Target, an antibiotic biosynthesis monooxygenase from Pseudomonadota (possibly one domain of it): MLHIAPQEIAMIVTVFRSRLKADAHADYFDLAPQMSALAQTMPGYISHKVFRAEDGERVIIVEFEDEAGQREWSLNVLHVSAKKQGRANFYAEYNVKVCQVLRESRFKADDS

Starting binder, a nanobody of 112 residues: EVQLVESGGGLVQAGGSLRLSCVASGINLEDYAMAWYRQPPGNERDWVATIEGETLYYADSVKGRFTVSRDNAKNTLYLQMNSLEPEDTATYYCWDFDDPIWGQGTLVTVSS

Computed backbone of the complex, before any changes:
Amino acid sequence: MLHIAPQEIAMIVTVFRSRLKADAHADYFDLAPQMSALAQTMPGYISHKVFRAEDGERVIIVEFEDEAGQREWSLNVLHVSAKKQGRANFYAEYNVKVCQVLRESRFKADDS
Amino acid sequence: EVQLVESGGGLVQAGGSLRLSCVASGINLEDYAMAWYRQPPGNERDWVATIEGETLYYADSVKGRFTVSRDNAKNTLYLQMNSLEPEDTATYYCWDFDDPIWGQGTLVTVSS
Repeated sequence: MLHIAPQEIAMIVTVFRSRLKADAHADYFDLAPQMSALAQTMPGYISHKVFRAEDGERVIIVEFEDEAGQREWSLNVLHVSAKKQGRANFYAEYNVKVCQVLRESRFKADDS
Repeated sequence: EVQLVESGGGLVQAGGSLRLSCVASGINLEDYAMAWYRQPPGNERDWVATIEGETLYYADSVKGRFTVSRDNAKNTLYLQMNSLEPEDTATYYCWDFDDPIWGQGTLVTVSS
């Protein structure tokens, strides 16, 4: 039985919940791939995925191997947003939680 | 694994039309926000059009000339491009907002 590897204990998950302003969709679409590319270049980046609720709420899950990569990504988001000058504020509201993974369990069905 | 494969690009004279296709596998396009982007030679990738549910969004530069649509039975995203101009010359990519992944792109060249 292997003990829990430090990487699994140190893994950081960012949960970003948000809603766009009514007239901000074009600005969001213009910026979204740049934000995705920025995340993917950060040290320790693992993955991210966007979920959209039927009521318009968006949840982005971003995973990093450790907090340092997540912190660096957060700082660099401002630099990409500055390229768009005042358009980064397309959110009507948001909430961000930065979470440490305490345990992970995985399953994948073998009928694909 | 999610894969996006664009096709339909080519050489066309100004004023002409082309229809681009993006065939998806590993996801069901019906439930996803999908978009077209383009990268002109030597330039950054620009947003073109998005389909999110039944809602369609277009960049100002293509409104009235381009139409985004999808065929859920074929799991395929389309971009109908009419009244093409030399400024529309670019590599066109489809993009999955929910699982941020690019296709390989299809080149459109519009000659004067």

The site spanned a helical surface of the target, including H25, A26, F29, P33 and S36, and a strand running from H48 to R52, with R58 nearby. Initially, binder W47, T50, Y57 and F97 gathered around target F29, while binder Y37, W95 and W102 lay against target P33. Binder E52 formed salt bridges with target R52 and R58, and CDR3 residues 98 to 100 followed the strand.

Positions were numbered sequentially along each chain, not by an antibody scheme. All structures were modeled, so every binding effect is a prediction, not a measurement. Each step was compared with the template, meaning the best design up to that point.

Step 1 changed Y to F at position 57, in CDR2, and the predicted interaction with the target was preserved. Either ring rested against target H25 and F29, suggesting that the hydroxyl was dispensable. Binder D99 lost its salt bridge to target K49 without evident cost. The starting design remained the template.

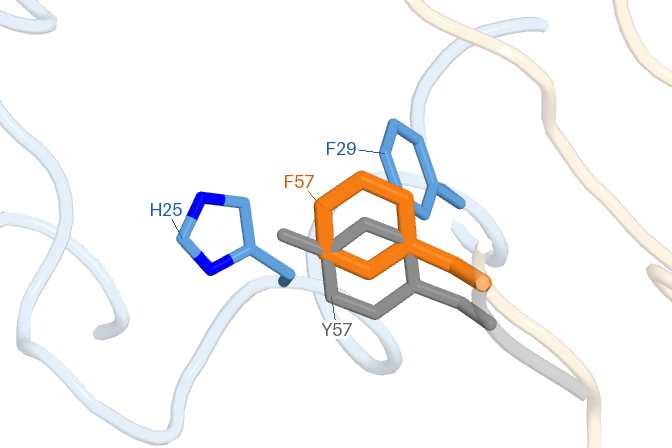
Y to F at binder position 57 beside target H25 and F29, with the old side chain gray, the new one orange and target residues blue. In every panel, a dashed line is a polar contact in that particular model; the text goes by what most predictions agree on, which may be fewer bonds.

Step 2 changed E to V at position 52, also in CDR2, and computed binding deteriorated sharply. The variant could not be placed reliably on the target. Valine is short and uncharged, so losing the salt bridges to target R52 and R58 was a likely cause. The mutation was discarded.

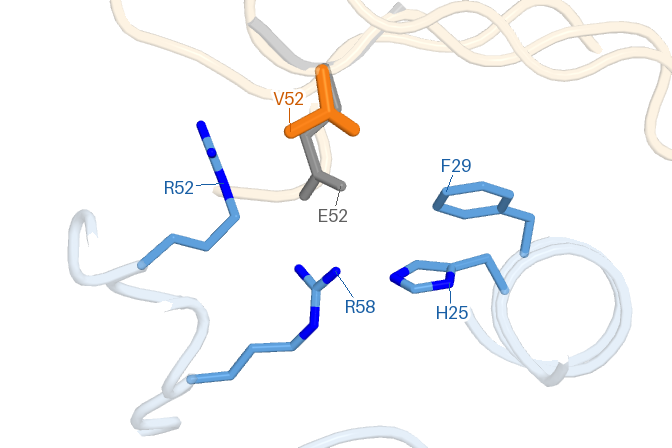
E to V at position 52, overlaid on the template's pose, with target H25, F29, R52 and R58.

Step 3 changed D to N at position 98 and P to D at position 100, and tighter binding was computed. Binder N98 kept the main-chain pairing with target V50 and added a hydrogen bond to that residue's backbone, giving up the salt bridge to target R52. Binder D100 touched target H48, as proline had, and also hydrogen-bonded to target S36 and Q40. Binder D31 and A33 lost contact with target R52. The new polar bonds may have outweighed the losses, although neither mutation could be credited alone. The pair entered the template.

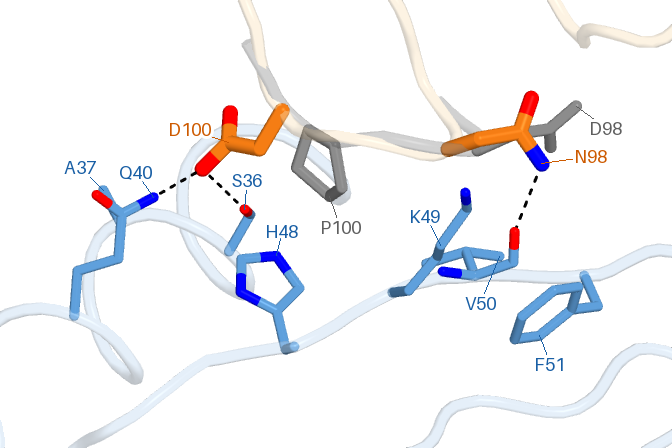
D to N at position 98 and P to D at position 100, with target S36, Q40 and H48 to F51.

Step 4 changed F to M at position 97, in CDR3, which boosted predicted binding. Phenylalanine had touched target Y28, F29, A32 and V50, whereas methionine retained only F29. The contacts did not explain the gain, though a flexible side chain may have fitted more easily. M97 was carried forward.

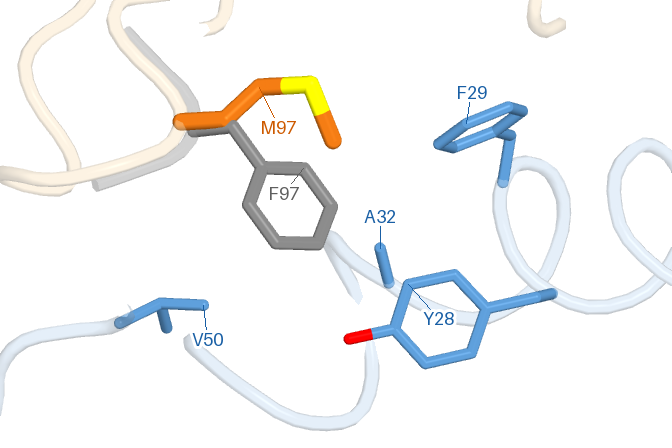
F to M at position 97, with target Y28, F29, A32 and V50.

Step 5 changed E to L at position 52, and the modeled interaction was greatly weakened, with no dependable pose. Glutamate had leaned on target F29 while pairing with R52 and R58. Leucine offered similar bulk without charge, so size alone appeared insufficient. The template was unchanged.

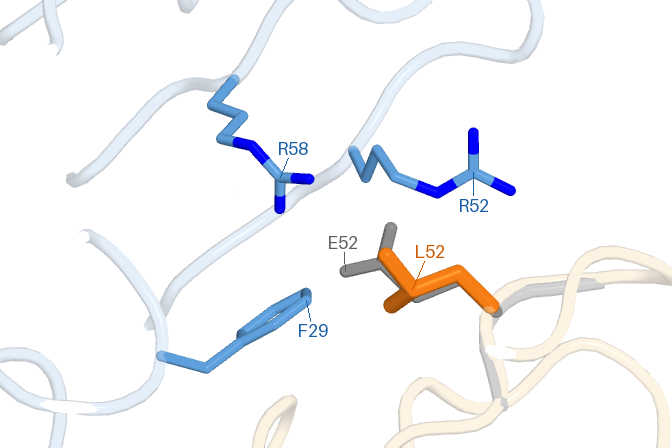
E to L at position 52, overlaid on the template's pose, with target F29, R52 and R58.

Step 6 changed E to Y at position 52 and W to Y at position 95, and predicted binding deteriorated severely. The binder's placement was again uncertain. The variant lacked both the carboxylate facing the target arginines and the CDR3 tryptophan that had covered target A32 and P33. Earlier steps made position 52 a plausible cause, but the effect at position 95 could not be separated. Neither mutation was kept.

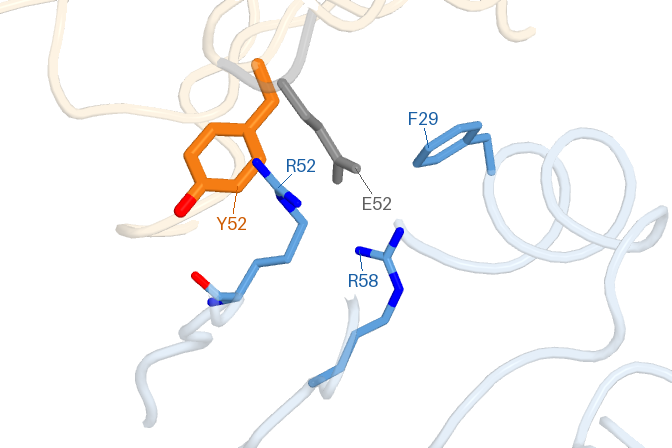
E to Y at position 52, overlaid on the template's pose, with target F29, R52 and R58.

Step 7 changed Y to N at position 57, and weaker binding was computed. Asparagine still reached target H25 but not F29, from which binder E52 also separated. A small polar group probably covered this aromatic patch less well than a ring. Tyrosine was retained.

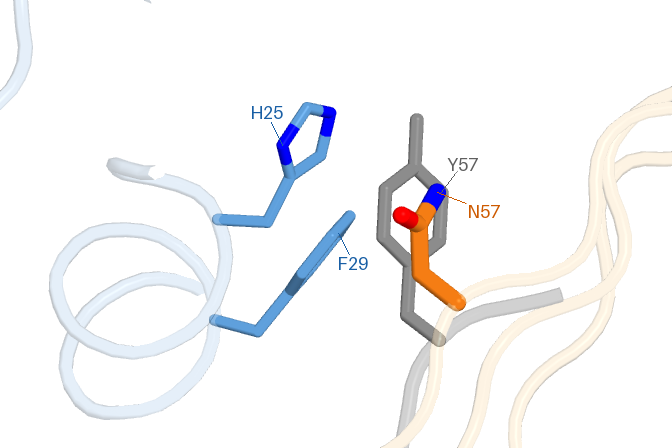
Y to N at position 57, with target H25 and F29.

Step 8 changed Y to F at position 57, now in the updated template, and this did not appreciably alter predicted binding. Phenylalanine maintained contact with target H25 and F29, consistent with the ring being the useful part. The template stayed as it was.

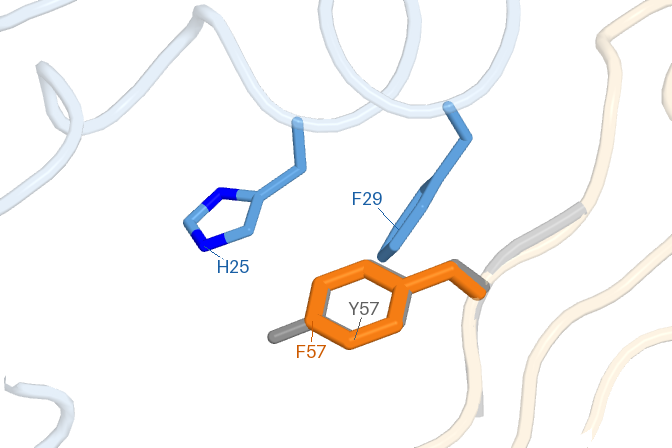
Y to F at position 57, with target H25 and F29.

Step 9 changed A to D at position 33, in CDR1, and the predicted interaction was strengthened. Alanine had made no consistent target contact in the template, whereas aspartate lay against target R52 and formed a salt bridge with it. This arginine, already paired with binder E52, apparently accommodated another acidic partner. The variant became the template.

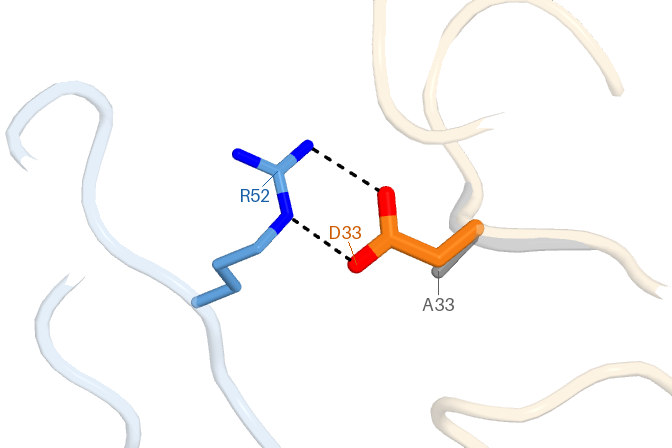
A to D at position 33, with target R52.

Step 10 changed Y to F at position 57 in the D33 background, and computed binding persisted essentially unchanged. Here the tyrosine had hydrogen-bonded to target H25. Phenylalanine lost that bond but kept the packing against H25 and F29, implying that the bond contributed little. Y57 stayed in place.

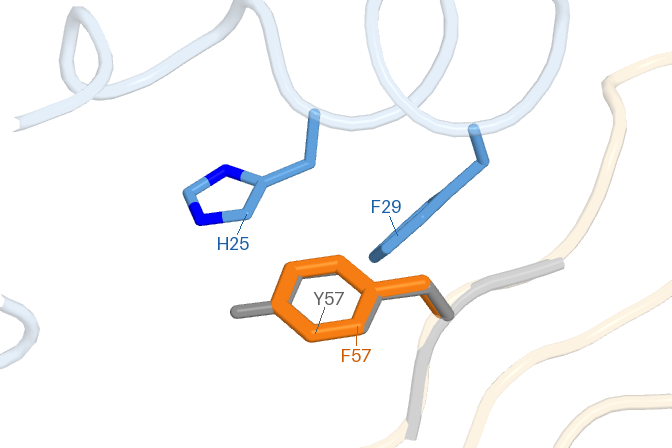
Y to F at position 57 in the D33 background, with target H25 and F29.

Step 11 changed D to Y at position 33, and much weaker binding was computed. Tyrosine touched target R52 and hydrogen-bonded to its backbone, and binder D100 regained a hydrogen bond to target S36. These contacts apparently could not offset the lost salt bridge, and the bulky ring may also have fitted poorly. The mutation was dropped.

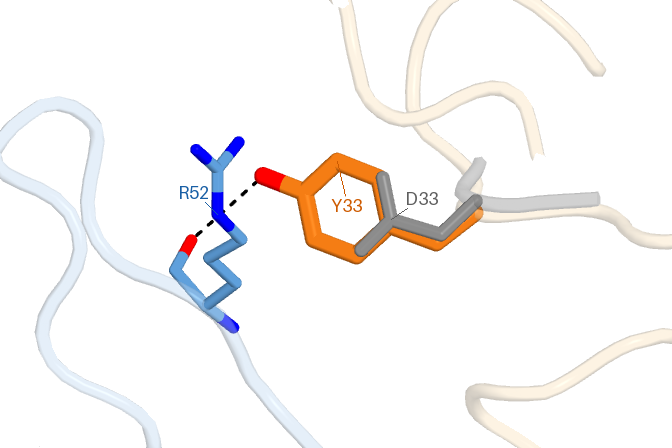
D to Y at position 33, with target R52.

Step 12 changed N to E at position 98, which markedly reduced predicted binding. Main-chain pairing with target V50 survived, but the additional hydrogen bond to its backbone disappeared, as did a bond that binder D100 had by then formed with target H48. Unlike an amide, a carboxylate cannot donate a hydrogen bond, which may have left it ill suited to the strand edge. N98 was kept.

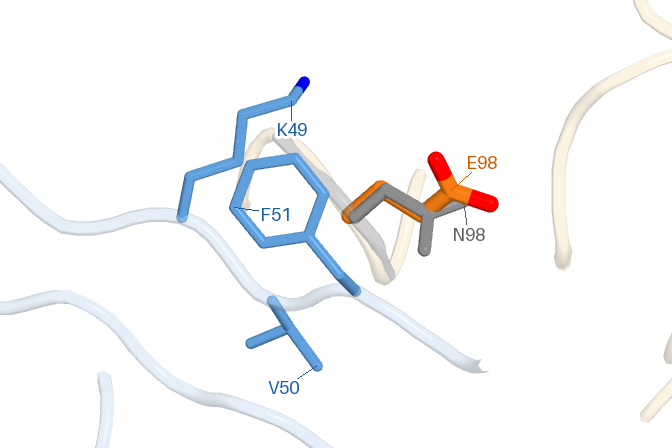
N to E at position 98, with target K49, V50 and F51.

Step 13 changed Y to G at position 57, and the modeled interaction was weakened. Glycine made no lasting contact with target H25 or F29, and binder E52 again lost touch with F29. As with asparagine, this suggested that the ring both covered the helix and supported its neighbor. The template was retained.

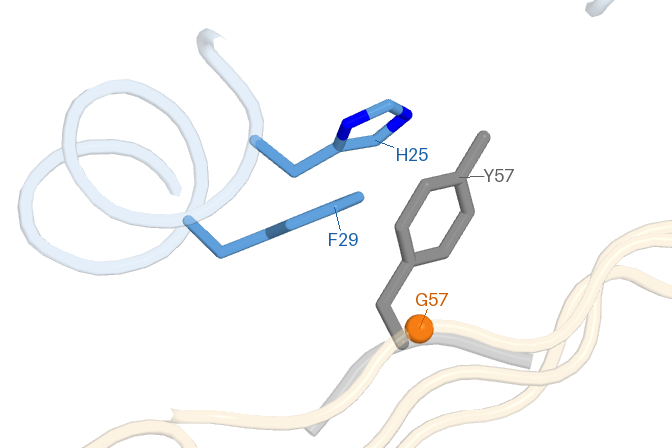
Y to G at position 57, with target H25 and F29.

Step 14 changed E to R at position 52, and predicted binding deteriorated steeply. The pose shifted, with the binder's new arginine hydrogen-bonding to the backbone of target L20 and binder Y57 losing its bond to target H25. Repulsion from target R52 and R58, in place of the former salt bridges, probably displaced the binder. The mutation was not adopted.

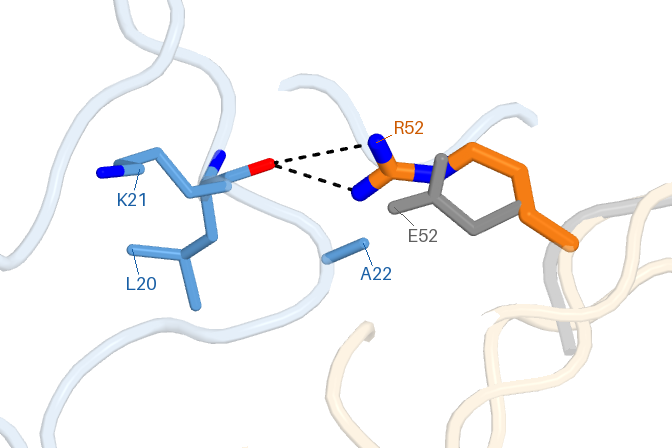
E to R at position 52, with the template binder overlaid on the variant's pose, beside target L20, K21 and A22.

Step 15 changed D to E at position 33, and weaker binding was computed. Both acids touched target R52 and formed a salt bridge with it, so the contacts did not account for the difference. The longer side chain may have paired less comfortably. Aspartate remained.

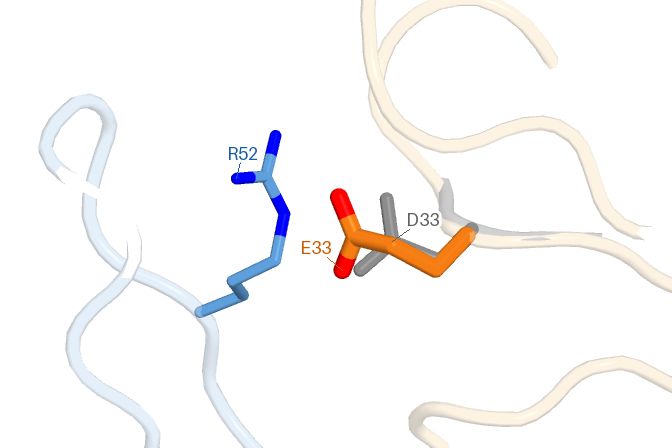
D to E at position 33, with target R52.

Step 16 changed D to V at position 33, which reduced predicted binding. Valine still lay against target R52 but could not pair with its charge, and binder E52 lost contact with target F29. Compactness without charge thus seemed insufficient, and the mutation was discarded.

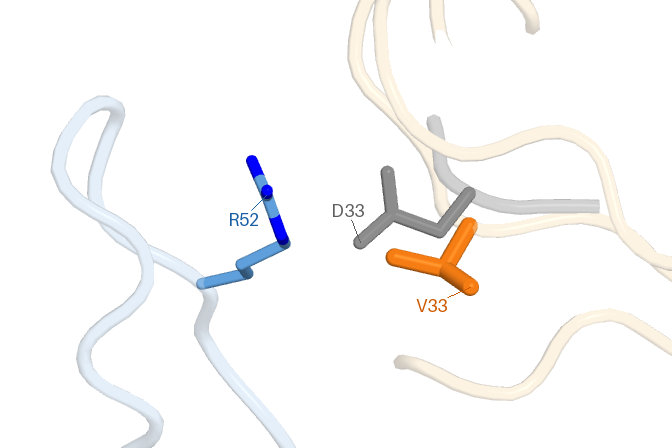
D to V at position 33, with target R52.

Step 17 changed T to W at position 50, in CDR2, and the predicted interaction was weakened. Threonine had touched target F29, and tryptophan reached Y28 as well. Binder D100 gained a hydrogen bond to target S36, while binder M97 moved from target F29 to V50, suggesting that the large ring crowded it out. T50 was retained.

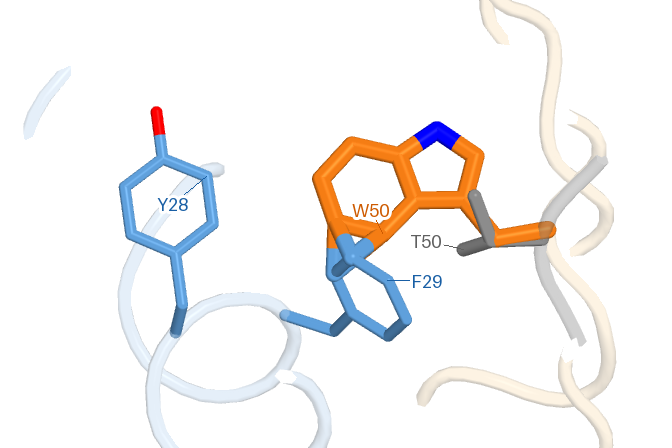
T to W at position 50, with target Y28 and F29.

The best design came from step 9 and carried A to D at position 33, F to M at 97, D to N at 98 and P to D at 100. Its interface was modeled with confidence, and it was predicted to bind far better than the starting nanobody.

Final sequence: EVQLVESGGGLVQAGGSLRLSCVASGINLEDYDMAWYRQPPGNERDWVATIEGETLYYADSVKGRFTVSRDNAKNTLYLQMNSLEPEDTATYYCWDMNDDIWGQGTLVTVSS

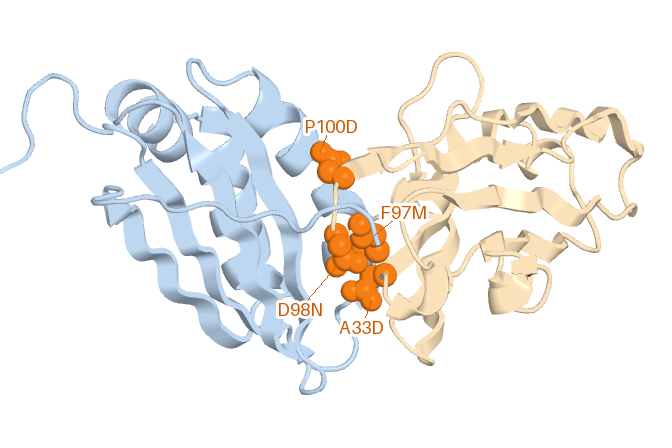
The final complex, with the target pale blue, the binder pale orange and the side chains that differ from the start as orange spheres.

Overall, the predictions favored acidic binder residues facing the target arginines: glutamate at position 52 for R52 and R58, and the shorter aspartate at position 33 for R52. Around target F29, they favored an aromatic ring at position 57, either tyrosine or phenylalanine, with methionine at 97 and threonine at 50. Along the strand, they favored asparagine at 98 against the backbone of target V50, together with aspartate at 100 near target Q40 and H48. Binder Y37, W47, W95, D99 and W102 completed the interface but were never varied individually. The changes to avoid, by these predictions, were removing or reversing the charge at 52, placing a longer or uncharged residue at 33, losing the ring at 57, and introducing glutamate at 98 or tryptophan at 50.